Interviewer: The target is a DUF7768 domain-containing protein from Candidatus Saccharibacteria.

Target sequence: MTQQPHRALAIKPADTVVFTAMSKKYFYMRFFVTKFALEQGVVPINPFTSFDYFLLDAVERDTVRRANNTLVARADELWVFGDIADGVRAEIVQAWQQHKTVRFFAFRDDKYIYEVEIGDLVYEDGVEALTNGGN

Starting minibinder: SEDREIVRENLERLRKVVALRVFDRDDKILIDSLGEDSIGALEEMRRKKIDQDGVEPLLDIFEKIRKEIRERANPDVLMSLVMEGLKYFEN

Modelled complex:
Amino acid sequence: MTQQPHRALAIKPADTVVFTAMSKKYFYMRFFVTKFALEQGVVPINPFTSFDYFLLDAVERDTVRRANNTLVARADELWVFGDIADGVRAEIVQAWQQHKTVRFFAFRDDKYIYEVEIGDLVYEDGVEALTNGGN
Amino acid sequence: SEDREIVRENLERLRKVVALRVFDRDDKILIDSLGEDSIGALEEMRRKKIDQDGVEPLLDIFEKIRKEIRERANPDVLMSLVMEGLKYFEN
Repeated sequence: MTQQPHRALAIKPADTVVFTAMSKKYFYMRFFVTKFALEQGVVPINPFTSFDYFLLDAVERDTVRRANNTLVARADELWVFGDIADGVRAEIVQAWQQHKTVRFFAFRDDKYIYEVEIGDLVYEDGVEALTNGGN
Repeated sequence: SEDREIVRENLERLRKVVALRVFDRDDKILIDSLGEDSIGALEEMRRKKIDQDGVEPLLDIFEKIRKEIRERANPDVLMSLVMEGLKYFEN
């Protein structure tokens, strides 16, 4: 064996990839959301870690939205954190249309993350409530 | 504006966590992240030229909060900075 594989190659990719959807108002929680998902044994894709806070206005209006929708389509599951914003609602609908598992989480005391049911969701102003069963 | 409301809400969150006076690792990360989020929102307000009142002194306050939490994490200094920031949001 004249060339040994890098030690990192011995660690096989096997984990579920999860898009961690959350409203921009929770930007300050992105580290804790990512940490929580890693501790649950999944690989998180967080939109506010993937794309800088300021990038949203540095490119054409829909470019970041298209990128996030692409990442939702590529993820195995959608995990939703906190109150439901309009963009997050759209990501939930997309994930359901693609037959993905969707799980919902809330924050307690700006620190603790716990799972909730769809009936417990809180919506931001003007956001239409989700119906059980998608759409 | 939504960005200005984010800053106000973050100052209230800072007041709550700083009032505990003892900070574990997660508390320090939360305080720093609230500072970063607020700086981002304020810089967005500056770039868009909206809600300019107090943007520069608020930026200075949050930079000082981030420095303080990374260095000494003195709860009295942090609370003083948070309360100074809150003065820019009527009441």

Designer: All structures and binding outcomes here are computed predictions, not measurements.

Interviewer: What does the binder mutation R13S do?

Designer: R13, on helix 1, hydrogen-bonds to target Y28, forms a salt bridge with target D110 and packs against both. Serine is predicted to bind worse, with no reliable pose. It is probably too short to reach these partners.

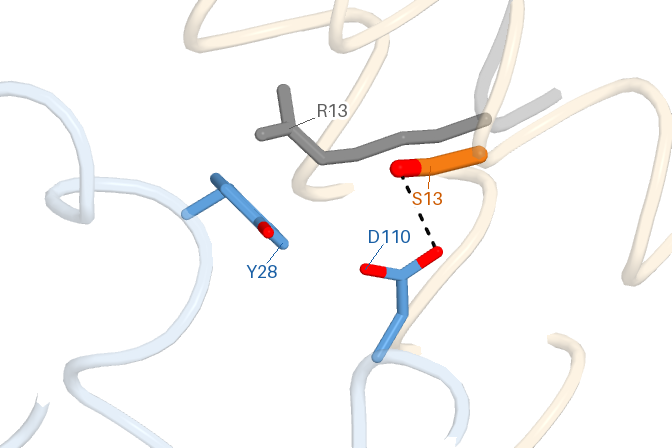
R13S near target Y28 and D110, with the old side chain gray, the new one orange and target residues blue. Throughout, dashed lines are the polar contacts of just the one model drawn; the text follows the consensus of the predictions, so the two can differ.

Interviewer: And D37G, on helix 2?

Designer: D37 lies against target F27 and Y28. Predicted binding is greatly improved, making this the parent for further mutations. Glycine only grazes target F27 and Y53, while binder I6 gains contact with target K24 and K25. Burying a carboxylate against aromatic rings was probably costly.

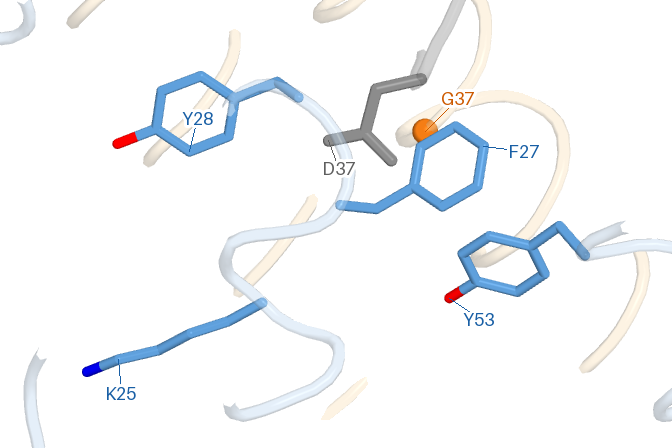
D37G near target F27, Y28 and Y53.

Interviewer: What about E43Q?

Designer: E43, on helix 2, rests on target F54. Glutamine outperforms it in silico and is kept. It just brushes target L56, while binder E2 gains a salt bridge to target K24 and binder E44 no longer sits near target D57. The benefit may be electrostatic.

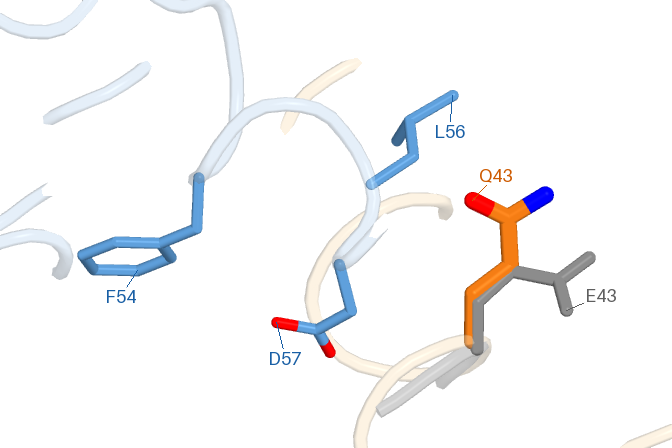
E43Q near target F54, L56 and D57.

Interviewer: How do E2F, D27L and G40E fare together?

Designer: E2 pairs with target K24 near the like-charged target E124, D27 pairs with target K111, and G40 grazes target Y53. The variant is predicted to bind far worse and has no dependable pose. Losing salt bridges could contribute, but no mutation is isolated.

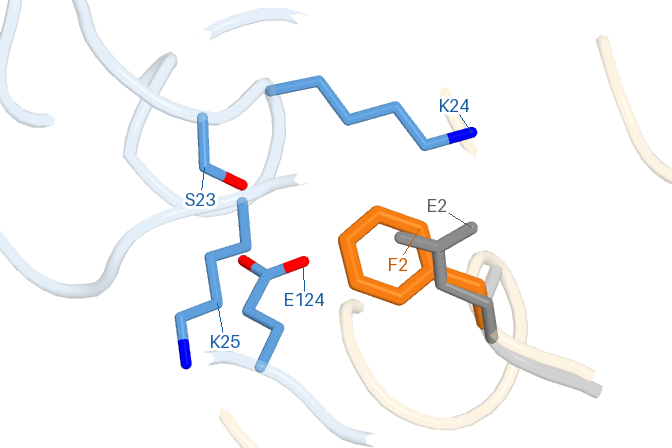
E2F overlaid on the parent's pose, near target K24 and E124.

Interviewer: And E2Q, D27P and E44L?

Designer: The old residues all form salt bridges: E2 to target K24, D27 to target K111, and E44 to target K24 and R61. Predicted binding is reduced. Q2 still touches target K24, P27 has no lasting contact, and L44 meets target Y53 and D57. The new packing apparently cannot replace the charge pairs, and proline may strain helix 2.

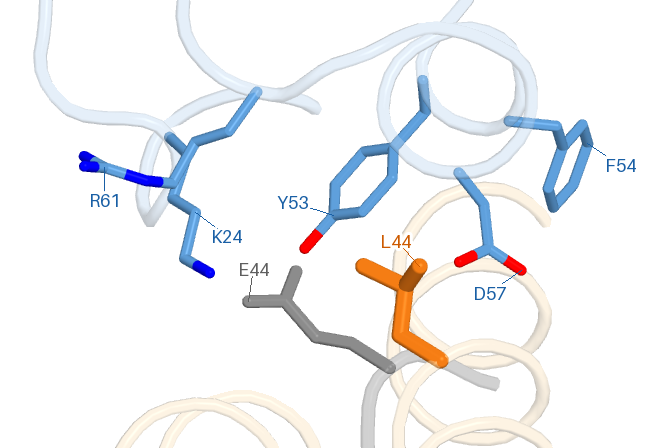
E44L near target K24, Y53, D57 and R61.

Interviewer: What happens with R13Y, L34Y and G37M?

Designer: R13 holds target Y28 and D110, L34 leans on that same tyrosine, and G37 skims target F27 and Y53. This trial underperforms badly in silico, leaving the pose uncertain. Several bulky replacements may crowd target Y28.

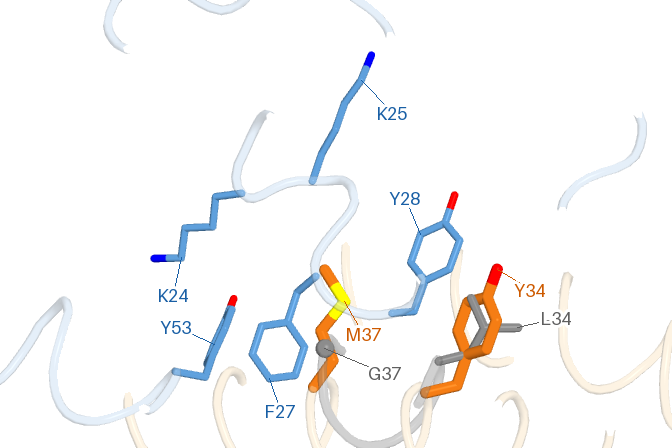
G37M and L34Y near target F27, Y28 and Y53.

Interviewer: And D26L, S33M and G37V?

Designer: D26 sits against target F32, S33 against target Y28, and G37 beside target F27 and Y53. The set is predicted to be severely damaging. No convincing pose emerges, so contacts cannot tell us why.

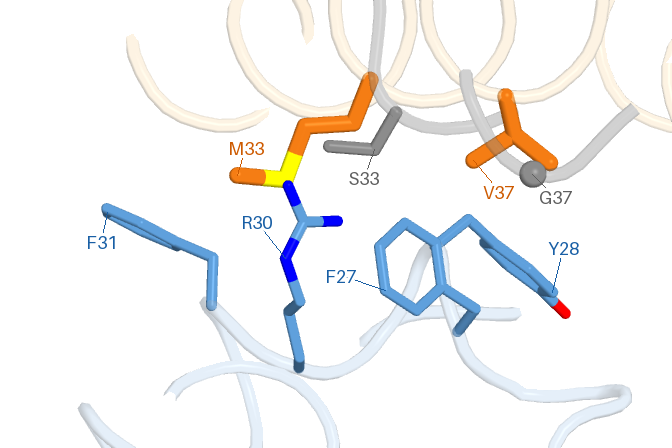
S33M and G37V near target F27, Y28 and F31.

Interviewer: What of N10D, R13P and R47Y?

Designer: N10 lightly touches target Y28, R13 engages target Y28 and D110, and R47 pairs with target D57 near target R61. Predicted binding falls sharply, with no trustworthy pose. Both arginines' salt bridges are removed, and proline probably disrupts helix 1.

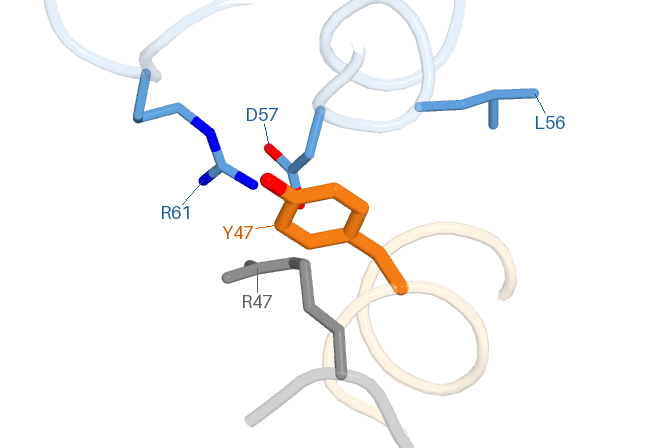
R47Y overlaid on the parent's pose, near target D57 and R61.

Interviewer: How about I29L, S33T, G37W and E44W?

Designer: I29 contacts target F31 and F32, and S33 target Y28. G37 skims target F27 and Y53, and E44 pairs with target K24 and R61. The variant is predicted to bind much worse. L29 and T33 keep the same partners, W37 spreads across target K25, F27, Y28, Y53 and F54, and W44 meets target F54 and D57. The binder shifts, gaining salt bridges elsewhere while its D3 and I6 lose target K24. The tryptophans may wedge it out of position.

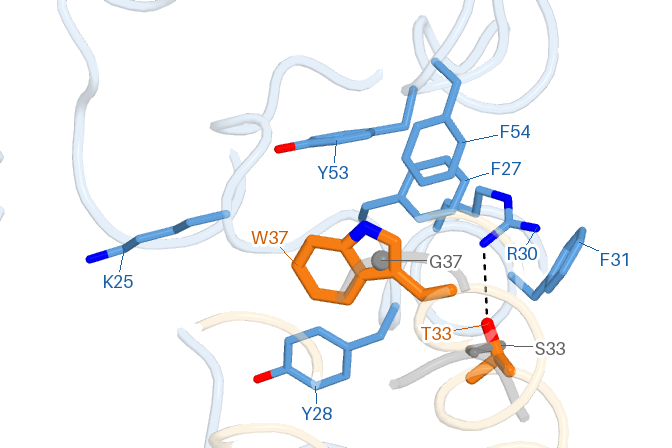
G37W and S33T near target F27, Y28, Y53 and F54.

Interviewer: And E2R, I29M and R47H?

Designer: E2 pairs with target K24, I29 lies on target F31 and F32, and R47 pairs with target D57. The combination underperforms in silico. R2 bonds to target S23 and E124 but puts positive charge beside target K24. M29 keeps the packing, while H47 scarcely reaches target D57. The lost charge pairs may outweigh the new bonds.

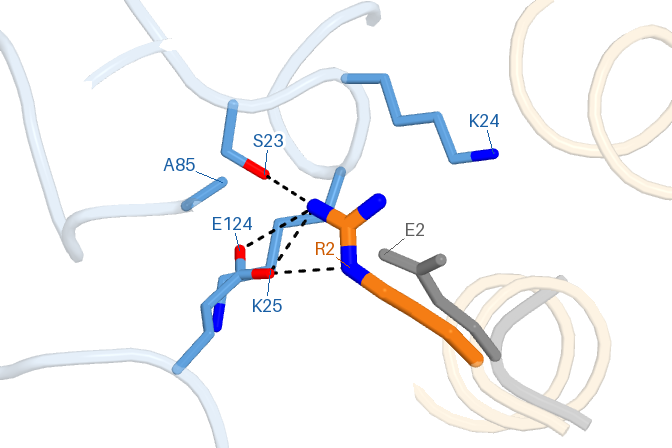
E2R near target S23, K24 and E124.

Interviewer: What does L34I do alone?

Designer: L34 rests against target Y28. Predicted binding is reduced, although isoleucine touches the same ring. The contacts don't explain this, but branching near the backbone may suit the helix less.

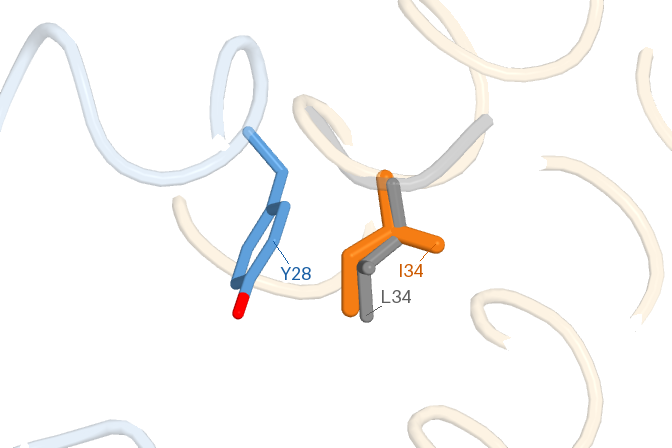
L34I beside target Y28.

Interviewer: And R13H?

Designer: R13 has its hydrogen bond to target Y28 and salt bridge to target D110. Histidine is predicted to bind worse. It touches both and hydrogen-bonds to the aspartate, but loses the original bonds. As with serine, arginine's reach and charge seem to be missed.

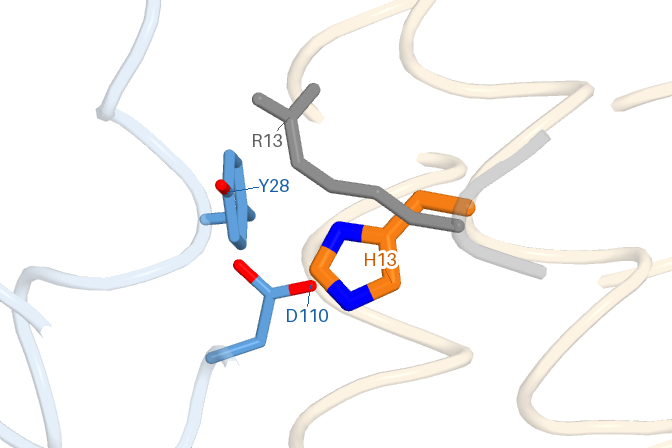
R13H near target Y28 and D110.

Interviewer: What about D27Y?

Designer: D27, early in helix 2, pairs with target K111. The mutation is predicted to be damaging. Tyrosine hardly contacts the lysine, suggesting that the negative charge matters.

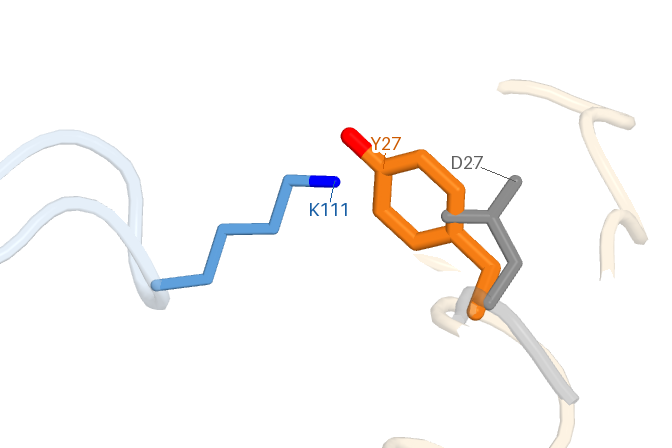
D27Y beside target K111.

Interviewer: And I6E?

Designer: I6, on helix 1, lies along target K24 and K25. Predicted binding is greatly reduced. E6 forms a salt bridge with target K24, but binder E2 loses its own, and binder E44 ends up near target D57. Another acid may merely compete for a lysine that already has partners.

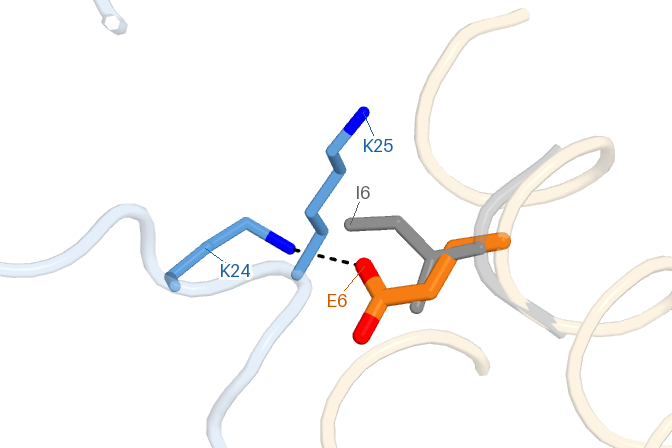
I6E near target K24 and K25.

Interviewer: How do I6Q, G37H and L59K fare?

Designer: I6 contacts target K24 and K25, G37 skims target F27 and Y53, and L59, on helix 3, has no stable target contact. The variant outperforms in silico and becomes the parent. Q6 hydrogen-bonds to the backbone of target K25, H37 nestles among target K25, F27, Y28 and Y53, and K59 stays uninvolved. Binder E2 and D3 lose their salt bridges to target K24. The new bond and packing plausibly compensate, though neither is isolated.

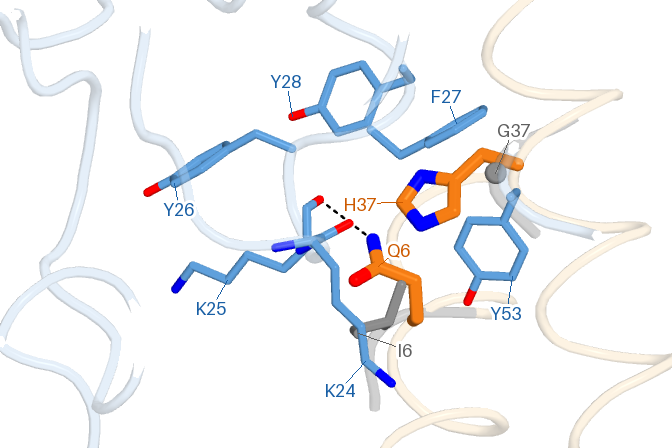
G37H and I6Q near target K25, F27, Y28 and Y53.

Interviewer: What about L20Q, A41L and R72N?

Designer: A41 grazes target Y53, while L20 and R72 make no lasting target contact. This trial is predicted to bind worse. L41 only brushes target Y53 and F54, and the others remain off the interface, so contacts offer little explanation.

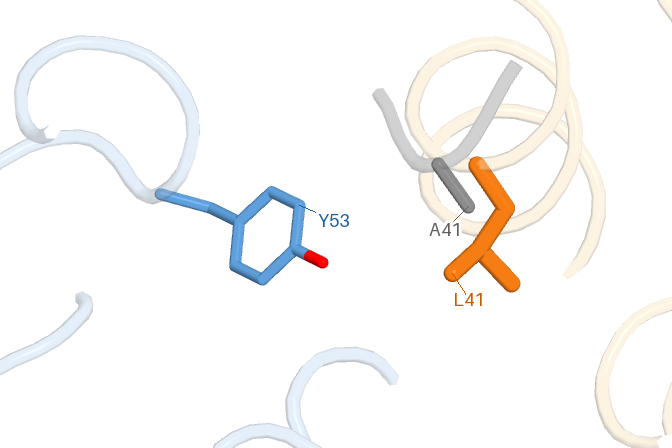
A41L beside target Y53.

Interviewer: And D3N, Q6I, A41L and Q43E?

Designer: D3 and A41 lightly touch target Y53, Q6 bonds to the backbone of target K25, and Q43 now rests on target F54. Predicted binding is essentially unchanged, so the parent stays. N3 hydrogen-bonds to target K24 and L41 meets target F54, while I6 packs without the backbone bond and E43 loses contact. Gains and losses may cancel.

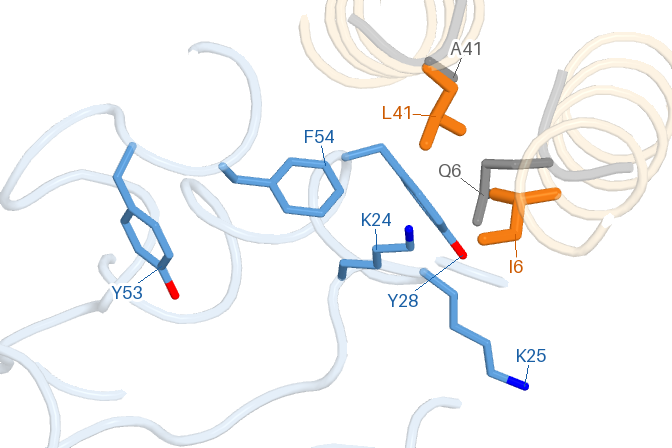
Q6I and A41L near target K25, Y53 and F54.

Interviewer: What happens with D3N, I29T, G40L and R72N?

Designer: D3 grazes target Y53, I29 lies on target F31 and F32, G40 skims target Y53 and F54, and R72 is off the interface. The set is predicted to be advantageous and is kept. N3, T29 and N72 behave much as their predecessors did, while L40 packs against target F27, Y53 and F54. Binder H37 gains a hydrogen bond to the backbone of target Y28, and binder E44 bonds to target K24 and Y53. Leucine filling that aromatic patch is a plausible cause, though it is not tested alone.

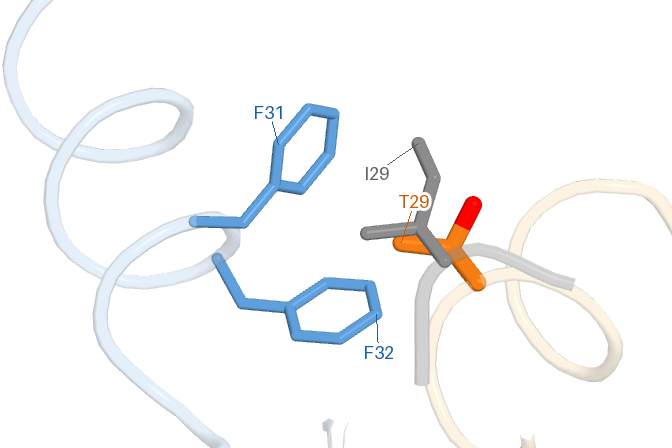
I29T near target F31 and F32.

Interviewer: Which design is best overall?

Designer: That variant, which is predicted to bind far better than the start, with a confidently modelled interface. It carries D3N, I6Q, I29T, D37H, G40L, E43Q, L59K and R72N.

Final sequence: SENREQVRENLERLRKVVALRVFDRDDKTLIDSLGEHSILALQEMRRKKIDQDGVEPLKDIFEKIRKEIRENANPDVLMSLVMEGLKYFEN

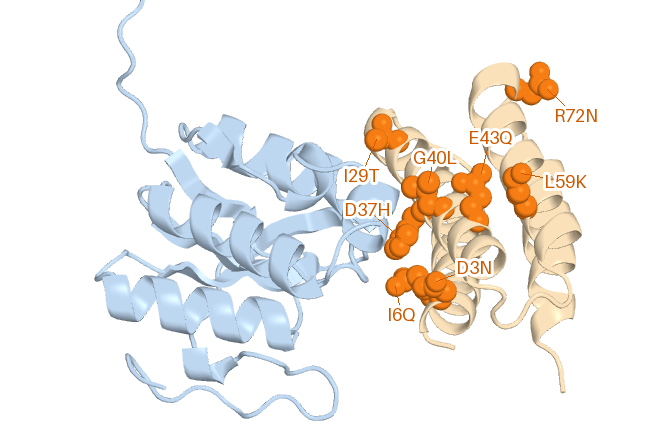
The final complex, with the target pale blue, the binder pale orange and side chains that differ from the start as orange spheres.

Interviewer: What does this target want from a binder?

Designer: The predictions favor a helix covering its aromatic residues. Binder D26, T29 and L30 cover the patch at target F31 and F32, binder L30, S33 and L34 surround target Y28, and binder H37 and L40 share target F27 and Y53. Around these, they favor arginine at binder position 13 for target Y28, and aspartate at 27 for target K111. Binder Q6, E36 and E44 add polar contacts to target K25, R30 and K24, respectively.

On the binder, they disfavor acids at 6 and 37, isoleucine at 34, and serine or histidine at 13. Position 37 accepts glycine or histidine, whereas methionine, valine and tryptophan appear only in combinations predicted to bind far worse.